Tuning a nanobody against a LytTr domain protein

How does a binder grip a surface made largely of charged side chains and glycines? Charged groups are comfortable in water, so burying them carries a cost, and glycine offers nothing to hold but backbone. That is the problem at this site, a patch of strands and loops on a LytTr DNA-binding domain-containing protein from Chitinophaga.

Target sequence, possibly one domain of the protein: MKEGILIFTKNGIHEVVFYEEIIYITVQKHYILLKLTDGRSLPAKYSLKQIEKQLPPNIFFRTHRNYIVSLRCIKSVGADTIIVKGGDEILLTQEIRKSFFNLFTVIGSGENEGARDGISPPRDRISPPRALSSKPPQNPS

Starting nanobody: QVQLVESGGALVQPGGSLRLSCAASGFTSPPKAMRWYRQAPGKEREWVAGMNRKSGRISYEDSVKGRFTISRDDARNTVYLQMNSLKPEDTAVYYCNVEVNTQYWGQGTQVTVSS

Here is the predicted structure of the unmutated complex.
């Protein structure tokens, strides 16, 4: 079982990043960027495709061609976005949405799953969600 | 030039309240995100609270939820952190973080919660 990512640097002082420190991973040109809980954005010359294969799938999930999210850092889920710790918005493709939801125990009606703040019509809320989709999720109290 | 100045840190007793301020100046574009971080002695810096300007979403670290409130005053370009029911575990240097095209950090303000 791996503890995290070791990034080799040219100066011989290598970066150690534990999985619990990673909020999400995105891309910038030829690099991935690790967005960390301490606020740093740490670049590494690697691809999302490569790192996805090495990351524990019970902790990290590819939500979009440009994003891998830490499941432990998710605050709320809308129609096509995920809100993470720190308030960043991560894209979630419709194609992968069902696979993403299968990672969780779901409580409540499927018609209102994306709407925790009072968008309560018993409908397919994922297909038409203005519910949590285009507006911010409710503030965690 | 771009500046972030935190203020309001103090020594308080457990159960007390403080309001931190982060005054922002020199920005040519509205911030995308505004955040508070903290770093206790010997510990990693950790995220505390954040708000996204476009969506208006506000999020908190679990241990401060219900006790801390982030807010802003757009007219003064100032971000606030209201801290209530303070605990010794909240003792830290608190940093303001503002993102436009890049991230900017303040120098921090010390909060000490001690009986």
């Amino acid at each position: 079982m791996k503890e995290g990512i070791l990034i080799f640097t040219k100066n011989g002082i290598h970066e150690v990043v534990f999985y619990e420190e990673i909020i999400y991973i995105t891309v910038q040109k030829h690099y991935i960027l690790l967005k960390l809980t301490d606020g740093r954005s740490l670049p590494a010359k690697y691809s999302l495709k490569q790192i996805e294969k090495q990351l524990p799938p019970n902790i990290f999930f590819r939500t979009h061609r440009n994003y891998i999210v830490s499941l432990r850092c998710i605050k709320s889920v809308g129609a096509d976005t995920i809100i993470v710790k720190g308030g960043d918005e991560i894209l979630l493709t419709q194609e992968i949405r069902k696979s993403f939801f299968n990672l969780f125990t779901v409580i409540g009606s499927g018609e209102n799953e994306g709407a925790r703040d009072g968008i309560s019509p018993p409908r397919d809320r994922i297909s038409p969600p203005r519910a949590l989709s285009s507006k911010p999720p409710q503030n965690p109290s | 030039q771009v500046q972030l100045v935190e203020s309001g840190g103090a020594l308080v007793q457990p159960g007390g309240s403080l309001r931190l301020s982060c005054a922002a100046s020199g920005f040519t574009s509205p911030p995308k995100a505004m955040r508070w971080y903290r770093q206790a002695p010997g510990k990693e810096r950790e995220w505390v609270a954040g708000m996204n300007r476009k969506s208006g979403r506000i999020s908190y670290e679990d241990s401060v939820k219900g006790r801390f409130t982030i807010s802003r005053d757009d007219a003064r370009n100032t971000v606030y952190l209201q801290m209530n029911s303070l605990k010794p575990e909240d003792t830290a240097v608190y940093y303001c973080n503002v993102e436009v095209n890049t991230q900017y950090w303040g120098q921090g303000t010390q909060v000490t919660v001690s009986s």

Numbering is sequential along each chain, with no antibody scheme applied. None of these binders has been made or assayed, so every structure and binding effect is a prediction.

In the starting model, the binder's R35 in CDR1 forms a salt bridge with target D88, and its CDR2 loop lies near target E89. The framework also takes part: Y37, R45 and W105 meet the target's D38–G39 segment, W47 rests against target K85 and G86, and D62 pairs with target K75. Each trial alters the baseline, the best binder so far.

What do S55D and G56K do in trial 1? Both are in CDR2, where S55 hydrogen-bonds to target E89 and G56 has no steady contact.

Prediction: Computed binding goes down, and no reliable pose emerges. Aspartate may repel target E89, though the lysine could also be responsible.

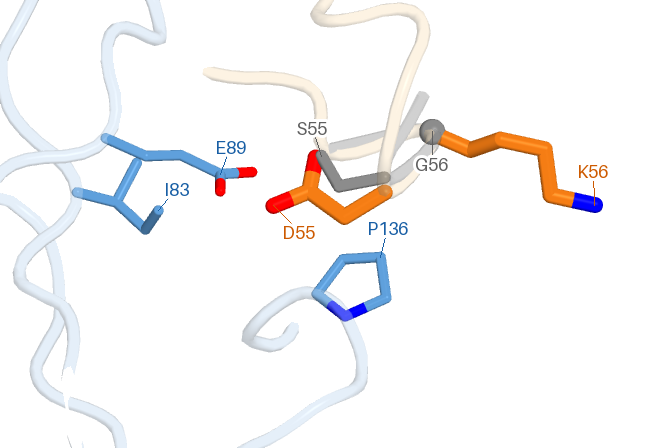
S55D and G56K overlaid on the baseline pose near target I83, E89 and P136, with old side chains gray, new ones orange and target residues blue. In every panel, a dashed line is a polar contact in that particular model; the description keeps to bonds found in a majority of the models.

How does G56E fare in trial 2, placing an acid at that unengaged CDR2 position?

Prediction: Predicted affinity stays about level, so the baseline is unchanged. The pose shifts, but E56 finds no lasting partner either, which may be why its charge is tolerated.

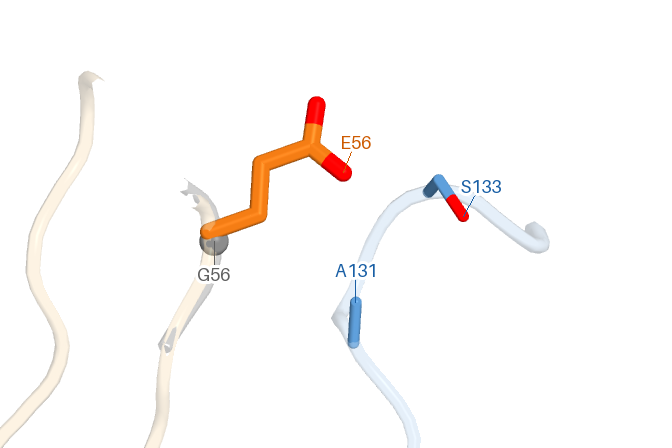
G56E in the variant's pose, with target A131 and S133.

Trial 3 combines S55A and I58M in CDR2. What follows when the hydroxyl bonded to target E89 is removed and I58, which has no steady contact, is replaced?

Prediction: The variant is inferior by the score, and its placement is uncertain. Alanine cannot make the hydrogen bond, a plausible cause that cannot be separated from the methionine's effect.

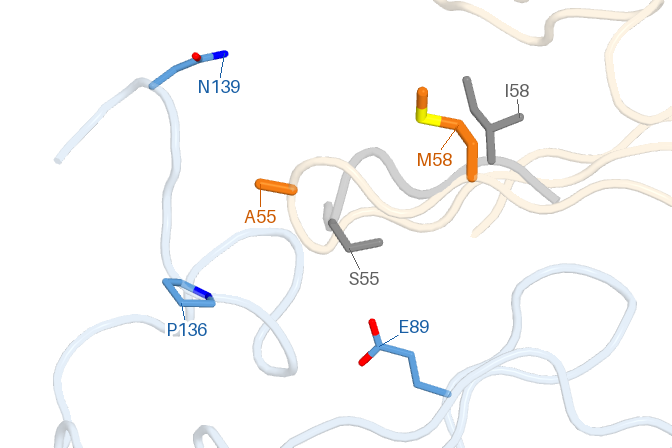
S55A and I58M, with target E89, P136 and N139.

What about G56S with R57K in trial 4? Beside the unengaged G56, the binder's R57 lies against target I83 and P137 and forms a salt bridge with target E89.

Prediction: Predicted affinity falls, with no dependable pose. Lysine keeps the charge but lacks arginine's flat, multiply hydrogen-bonding tip, which may matter here. Serine might also restrict the loop.

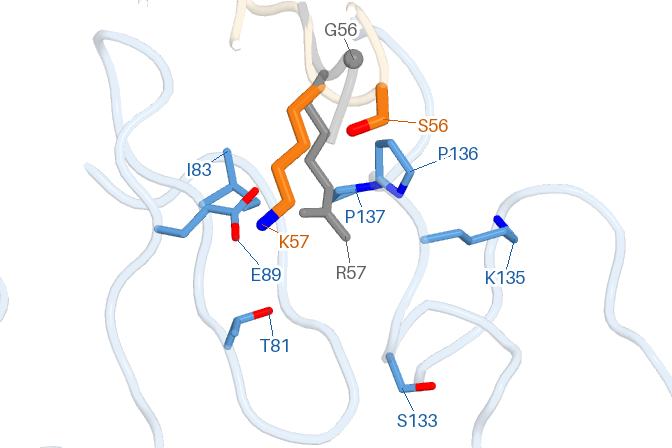
G56S and R57K overlaid on the baseline pose, with target residues including I83, E89 and P137.

Trial 5 makes CDR2 more hydrophobic through R57L and S59I. With R57 engaging target I83, P137 and E89, and S59 only grazing target I83, V84 and G87, which way does the design move?

Prediction: Computed binding goes down, and the model cannot place the binder confidently. Leucine gives up the salt bridge, and isoleucine may crowd its neighbors. Either could account for the loss.

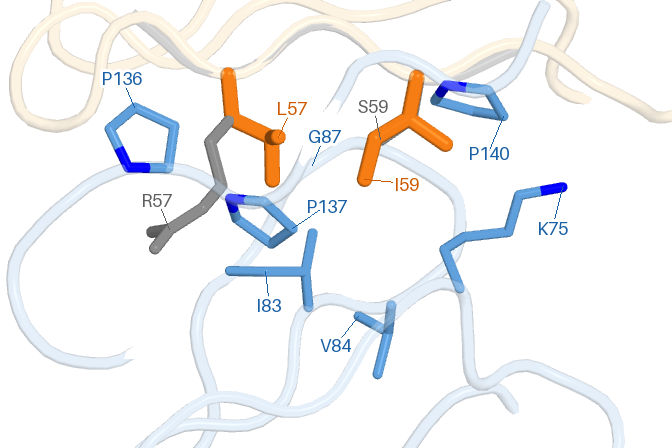
R57L and S59I overlaid on the baseline pose, with target residues including I83, V84 and G87.

In trial 6, S55K replaces the serine bonded to target E89, and S59V replaces the one brushing target I83, V84 and G87. What is the combined effect?

Prediction: This pair is inferior by the score and yields no trustworthy pose. Lysine could in principle pair with target E89, but it may fit poorly, or a branched residue at 59 may mask a benefit.

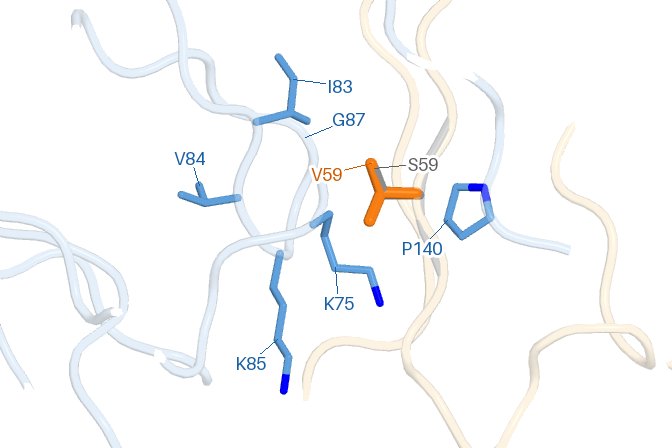
S59V overlaid on the baseline pose, with target residues including I83, V84 and G87.

What happens when trial 7 joins N52Y to G56E? In CDR2, N52 makes only glancing contact with target G87 and E89, while G56 has no steady partner.

Prediction: Predicted affinity rises, and both substitutions enter the baseline. In a shifted pose, Y52 hydrogen-bonds to the backbone of target G86 and lies against target G87. The binder's R57 gains a hydrogen bond to that G87 backbone and packs against target E89. E56 remains unengaged and was neutral alone, so tyrosine is the likely contributor. Glycines leave backbone exposed, allowing a flat ring to come close.

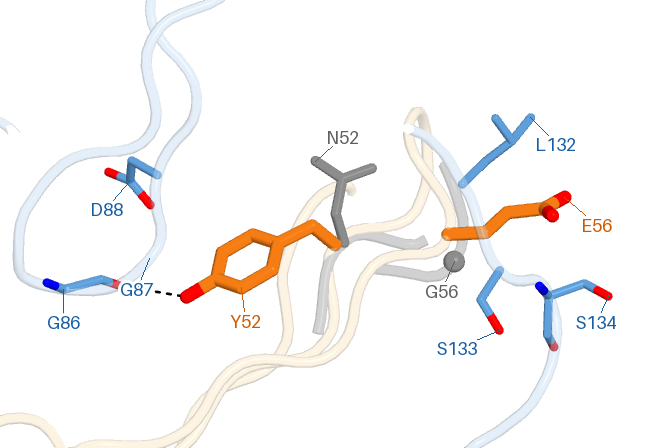
N52Y and G56E in the variant's pose, with target residues including G86, G87 and D88.

Trial 8 makes the single substitution S55I, where serine still hydrogen-bonds to target E89. How does a hydrophobic side chain do here?

Prediction: Computed binding goes down sharply, and no convincing pose remains. Isoleucine probably deprives the carboxylate of a polar partner while adding bulk beside it.

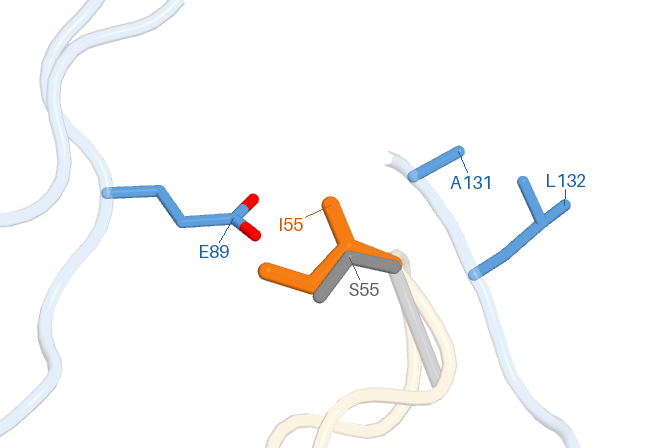
S55I overlaid on the baseline pose, with target E89, A131 and L132.

Where do Y52R and I58S lead in trial 9? Y52 holds target G86 and G87, whereas I58 has no steady contact.

Prediction: The variant is far inferior by the score, with its pose unresolved. Arginine may be a poor stand-in for the ring despite the nearby acids, although I58S could also unsettle CDR2.

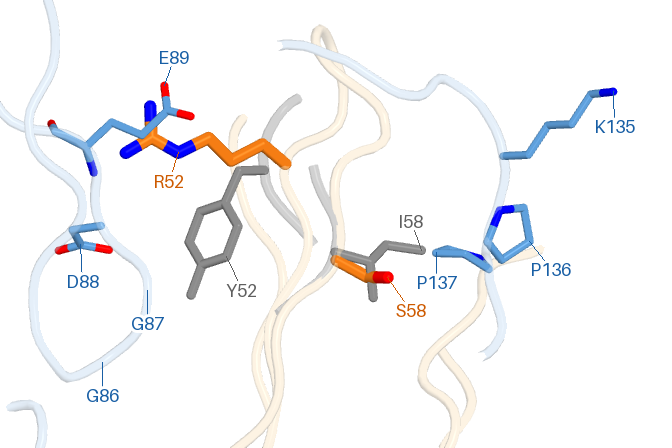
Y52R and I58S overlaid on the baseline pose, with target residues including G86, G87 and E89.

Trial 10 pairs Y52G with N101D. What comes of removing the ring on target G86 and G87 while changing a CDR3 residue whose backbone hydrogen-bonds to target Q28?

Prediction: Predicted affinity falls steeply, and the binder has no reliable placement. A backbone bond need not depend on the side chain, so suspicion leans toward Y52G, but this pair cannot settle the matter.

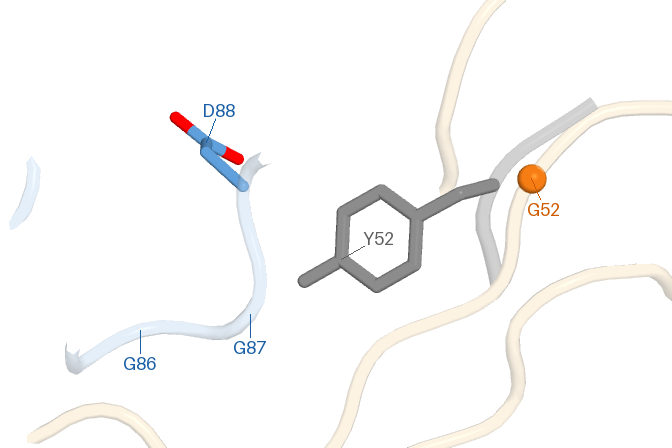
Y52G overlaid on the baseline pose, with target G86, G87 and D88.

And what does Y52G do alone in trial 11, taking away that same contact with target G86 and G87?

Prediction: Again computed binding goes down a long way, without a dependable pose. Y52G is therefore enough for a large loss, probably through the missing ring contact and perhaps a looser loop. The effect of N101D remains unknown.

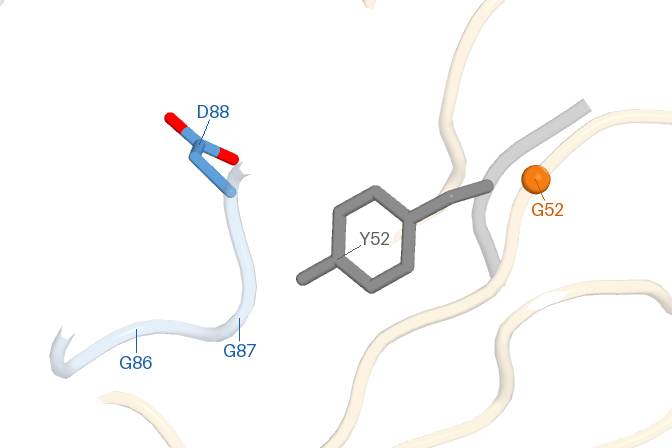
Y52G alone, overlaid on the baseline pose beside target G86, G87 and D88.

Trial 12 introduces S55R. How does a long, basic side chain compare with the serine hydrogen-bonded to target E89?

Prediction: The variant is superior by the score, and R55 is carried forward. The pose shifts, and R55 forms salt bridges with target D80 and E89, while the binder's R57 stops packing against that glutamate. Arginine's reach and broad charged tip probably suit these acids. The earlier lysine came with S59V on a different baseline, so the two are not directly comparable.

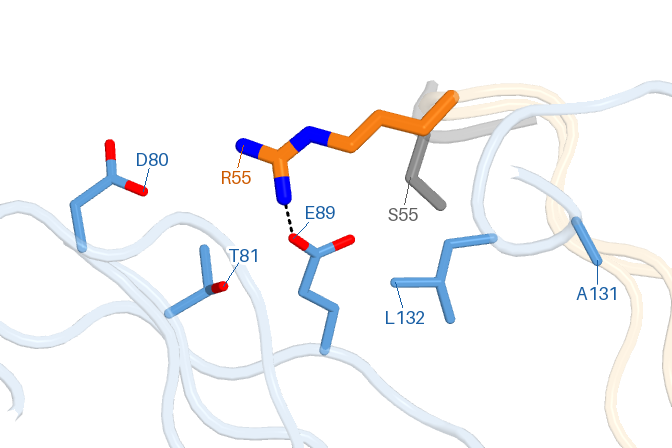
S55R, with target residues including D80, T81 and E89.

Neither A33 in CDR1 nor T102 in CDR3 has a steady target contact. What do A33K and T102E bring in trial 13?

Prediction: Computed binding goes up, and the baseline takes both. K33 forms a salt bridge with target D88, already the partner of the binder's R35, while E102 stays unengaged. The new bridge is a plausible explanation, but neither substitution is tried alone.

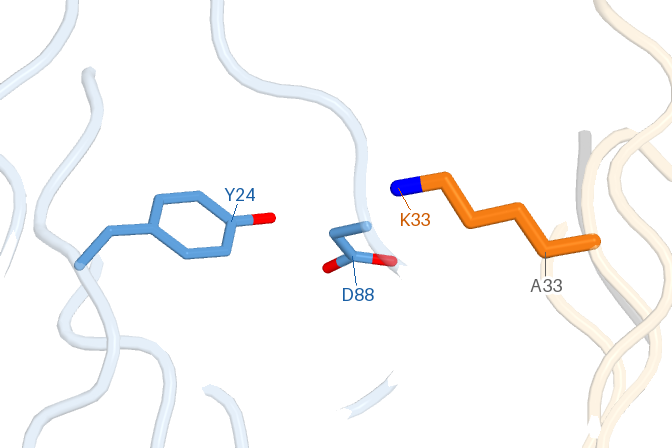
A33K, with target Y24 and D88.

Trial 14 applies R35K and Y52K. What if lysines replace both the CDR1 arginine paired with target D88 and the CDR2 tyrosine on target G86 and G87?

Prediction: Predicted affinity falls, so the baseline stands. In a shifted pose, K35 keeps the bridge to target D88 and hydrogen-bonds to the target's G86 backbone, while K52 pairs with target E89. The binder's R57 also bridges to that glutamate but loses target I83 and the G87 backbone. The added salt bridges apparently fail to repay the lost close contacts, though the blame cannot be assigned to one substitution.

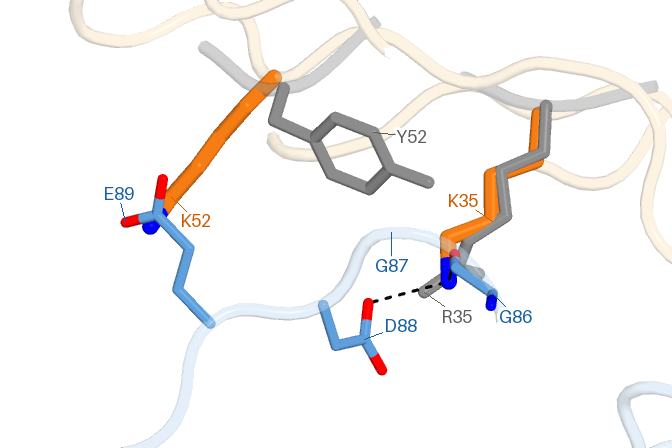
R35K and Y52K, with target G86, G87, D88 and E89.

In this baseline, the binder's R55 forms a salt bridge with target E89. What does R55N, polar but uncharged, do in trial 15?

Prediction: The result is far inferior by the score, and R55 stays. N55 has no steady contact, and as the pose shifts, the binder's R57 pairs with target E89 and leaves target I83. Since serine could bond to the glutamate, polarity alone seems insufficient, and geometry probably matters too.

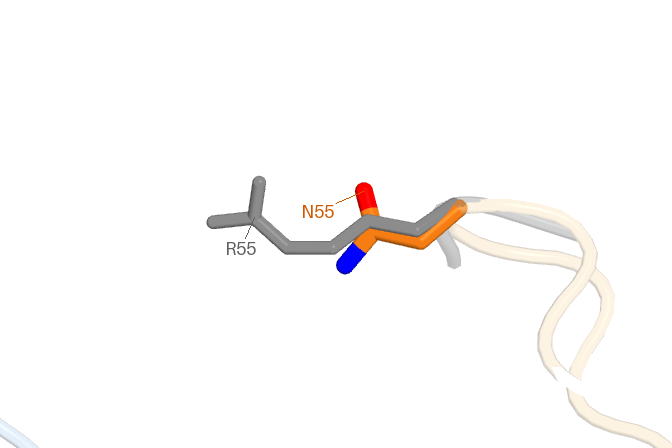
R55N in the variant's pose.

The best design overall comes from trial 13 and carries A33K, N52Y, S55R, G56E and T102E. It is far superior to the start by the score, although its predicted interface is only moderately confident.

Final nanobody: QVQLVESGGALVQPGGSLRLSCAASGFTSPPKKMRWYRQAPGKEREWVAGMYRKRERISYEDSVKGRFTISRDDARNTVYLQMNSLKPEDTAVYYCNVEVNEQYWGQGTQVTVSS

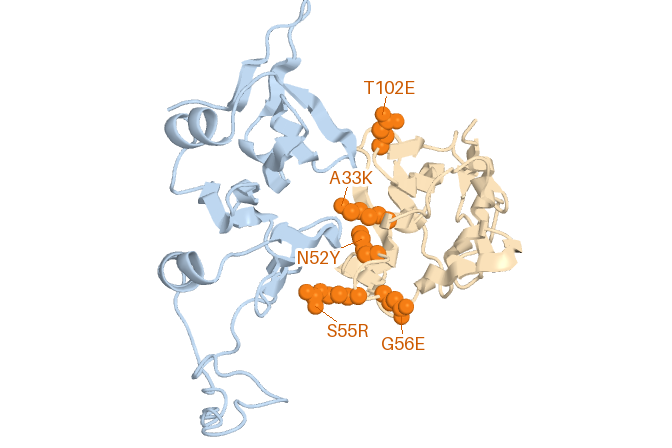
The final complex, with the target pale blue, the binder pale orange and side chains that differ from the start as orange spheres.

For this target, the predictions favor well-placed positive charges around a close fit to the glycine loop. The binder's K33 and R35 meet target D88, and its K54 and R55 meet target E89. Between those acids and target I83, the binder's Y52 and W47 lie against target G86 and G87 and hydrogen-bond to the G86 backbone, while its R57 touches target I83 and bonds to the G87 backbone.

Further support comes from positions never varied. The binder's Y37, R45 and W105 hold the target's D38–G39 segment, its Q103 bonds to target G39 and S41, and its D62 pairs with target K75. Its E44 sits near the like-charged target D38, a possible liability that remains unexplored.

The predictions favor keeping tyrosine at binder position 52 and arginine at 55, while glutamate is tolerated at 56. They disfavor glycine at 52 and isoleucine or asparagine at 55. With less certainty, because the substitutions came in pairs, they also argue against basic residues at 52, replacing R57, or putting branched hydrophobic residues at 59. Positive charge appears to help where it reaches an acid without displacing the contacts on the glycine loop.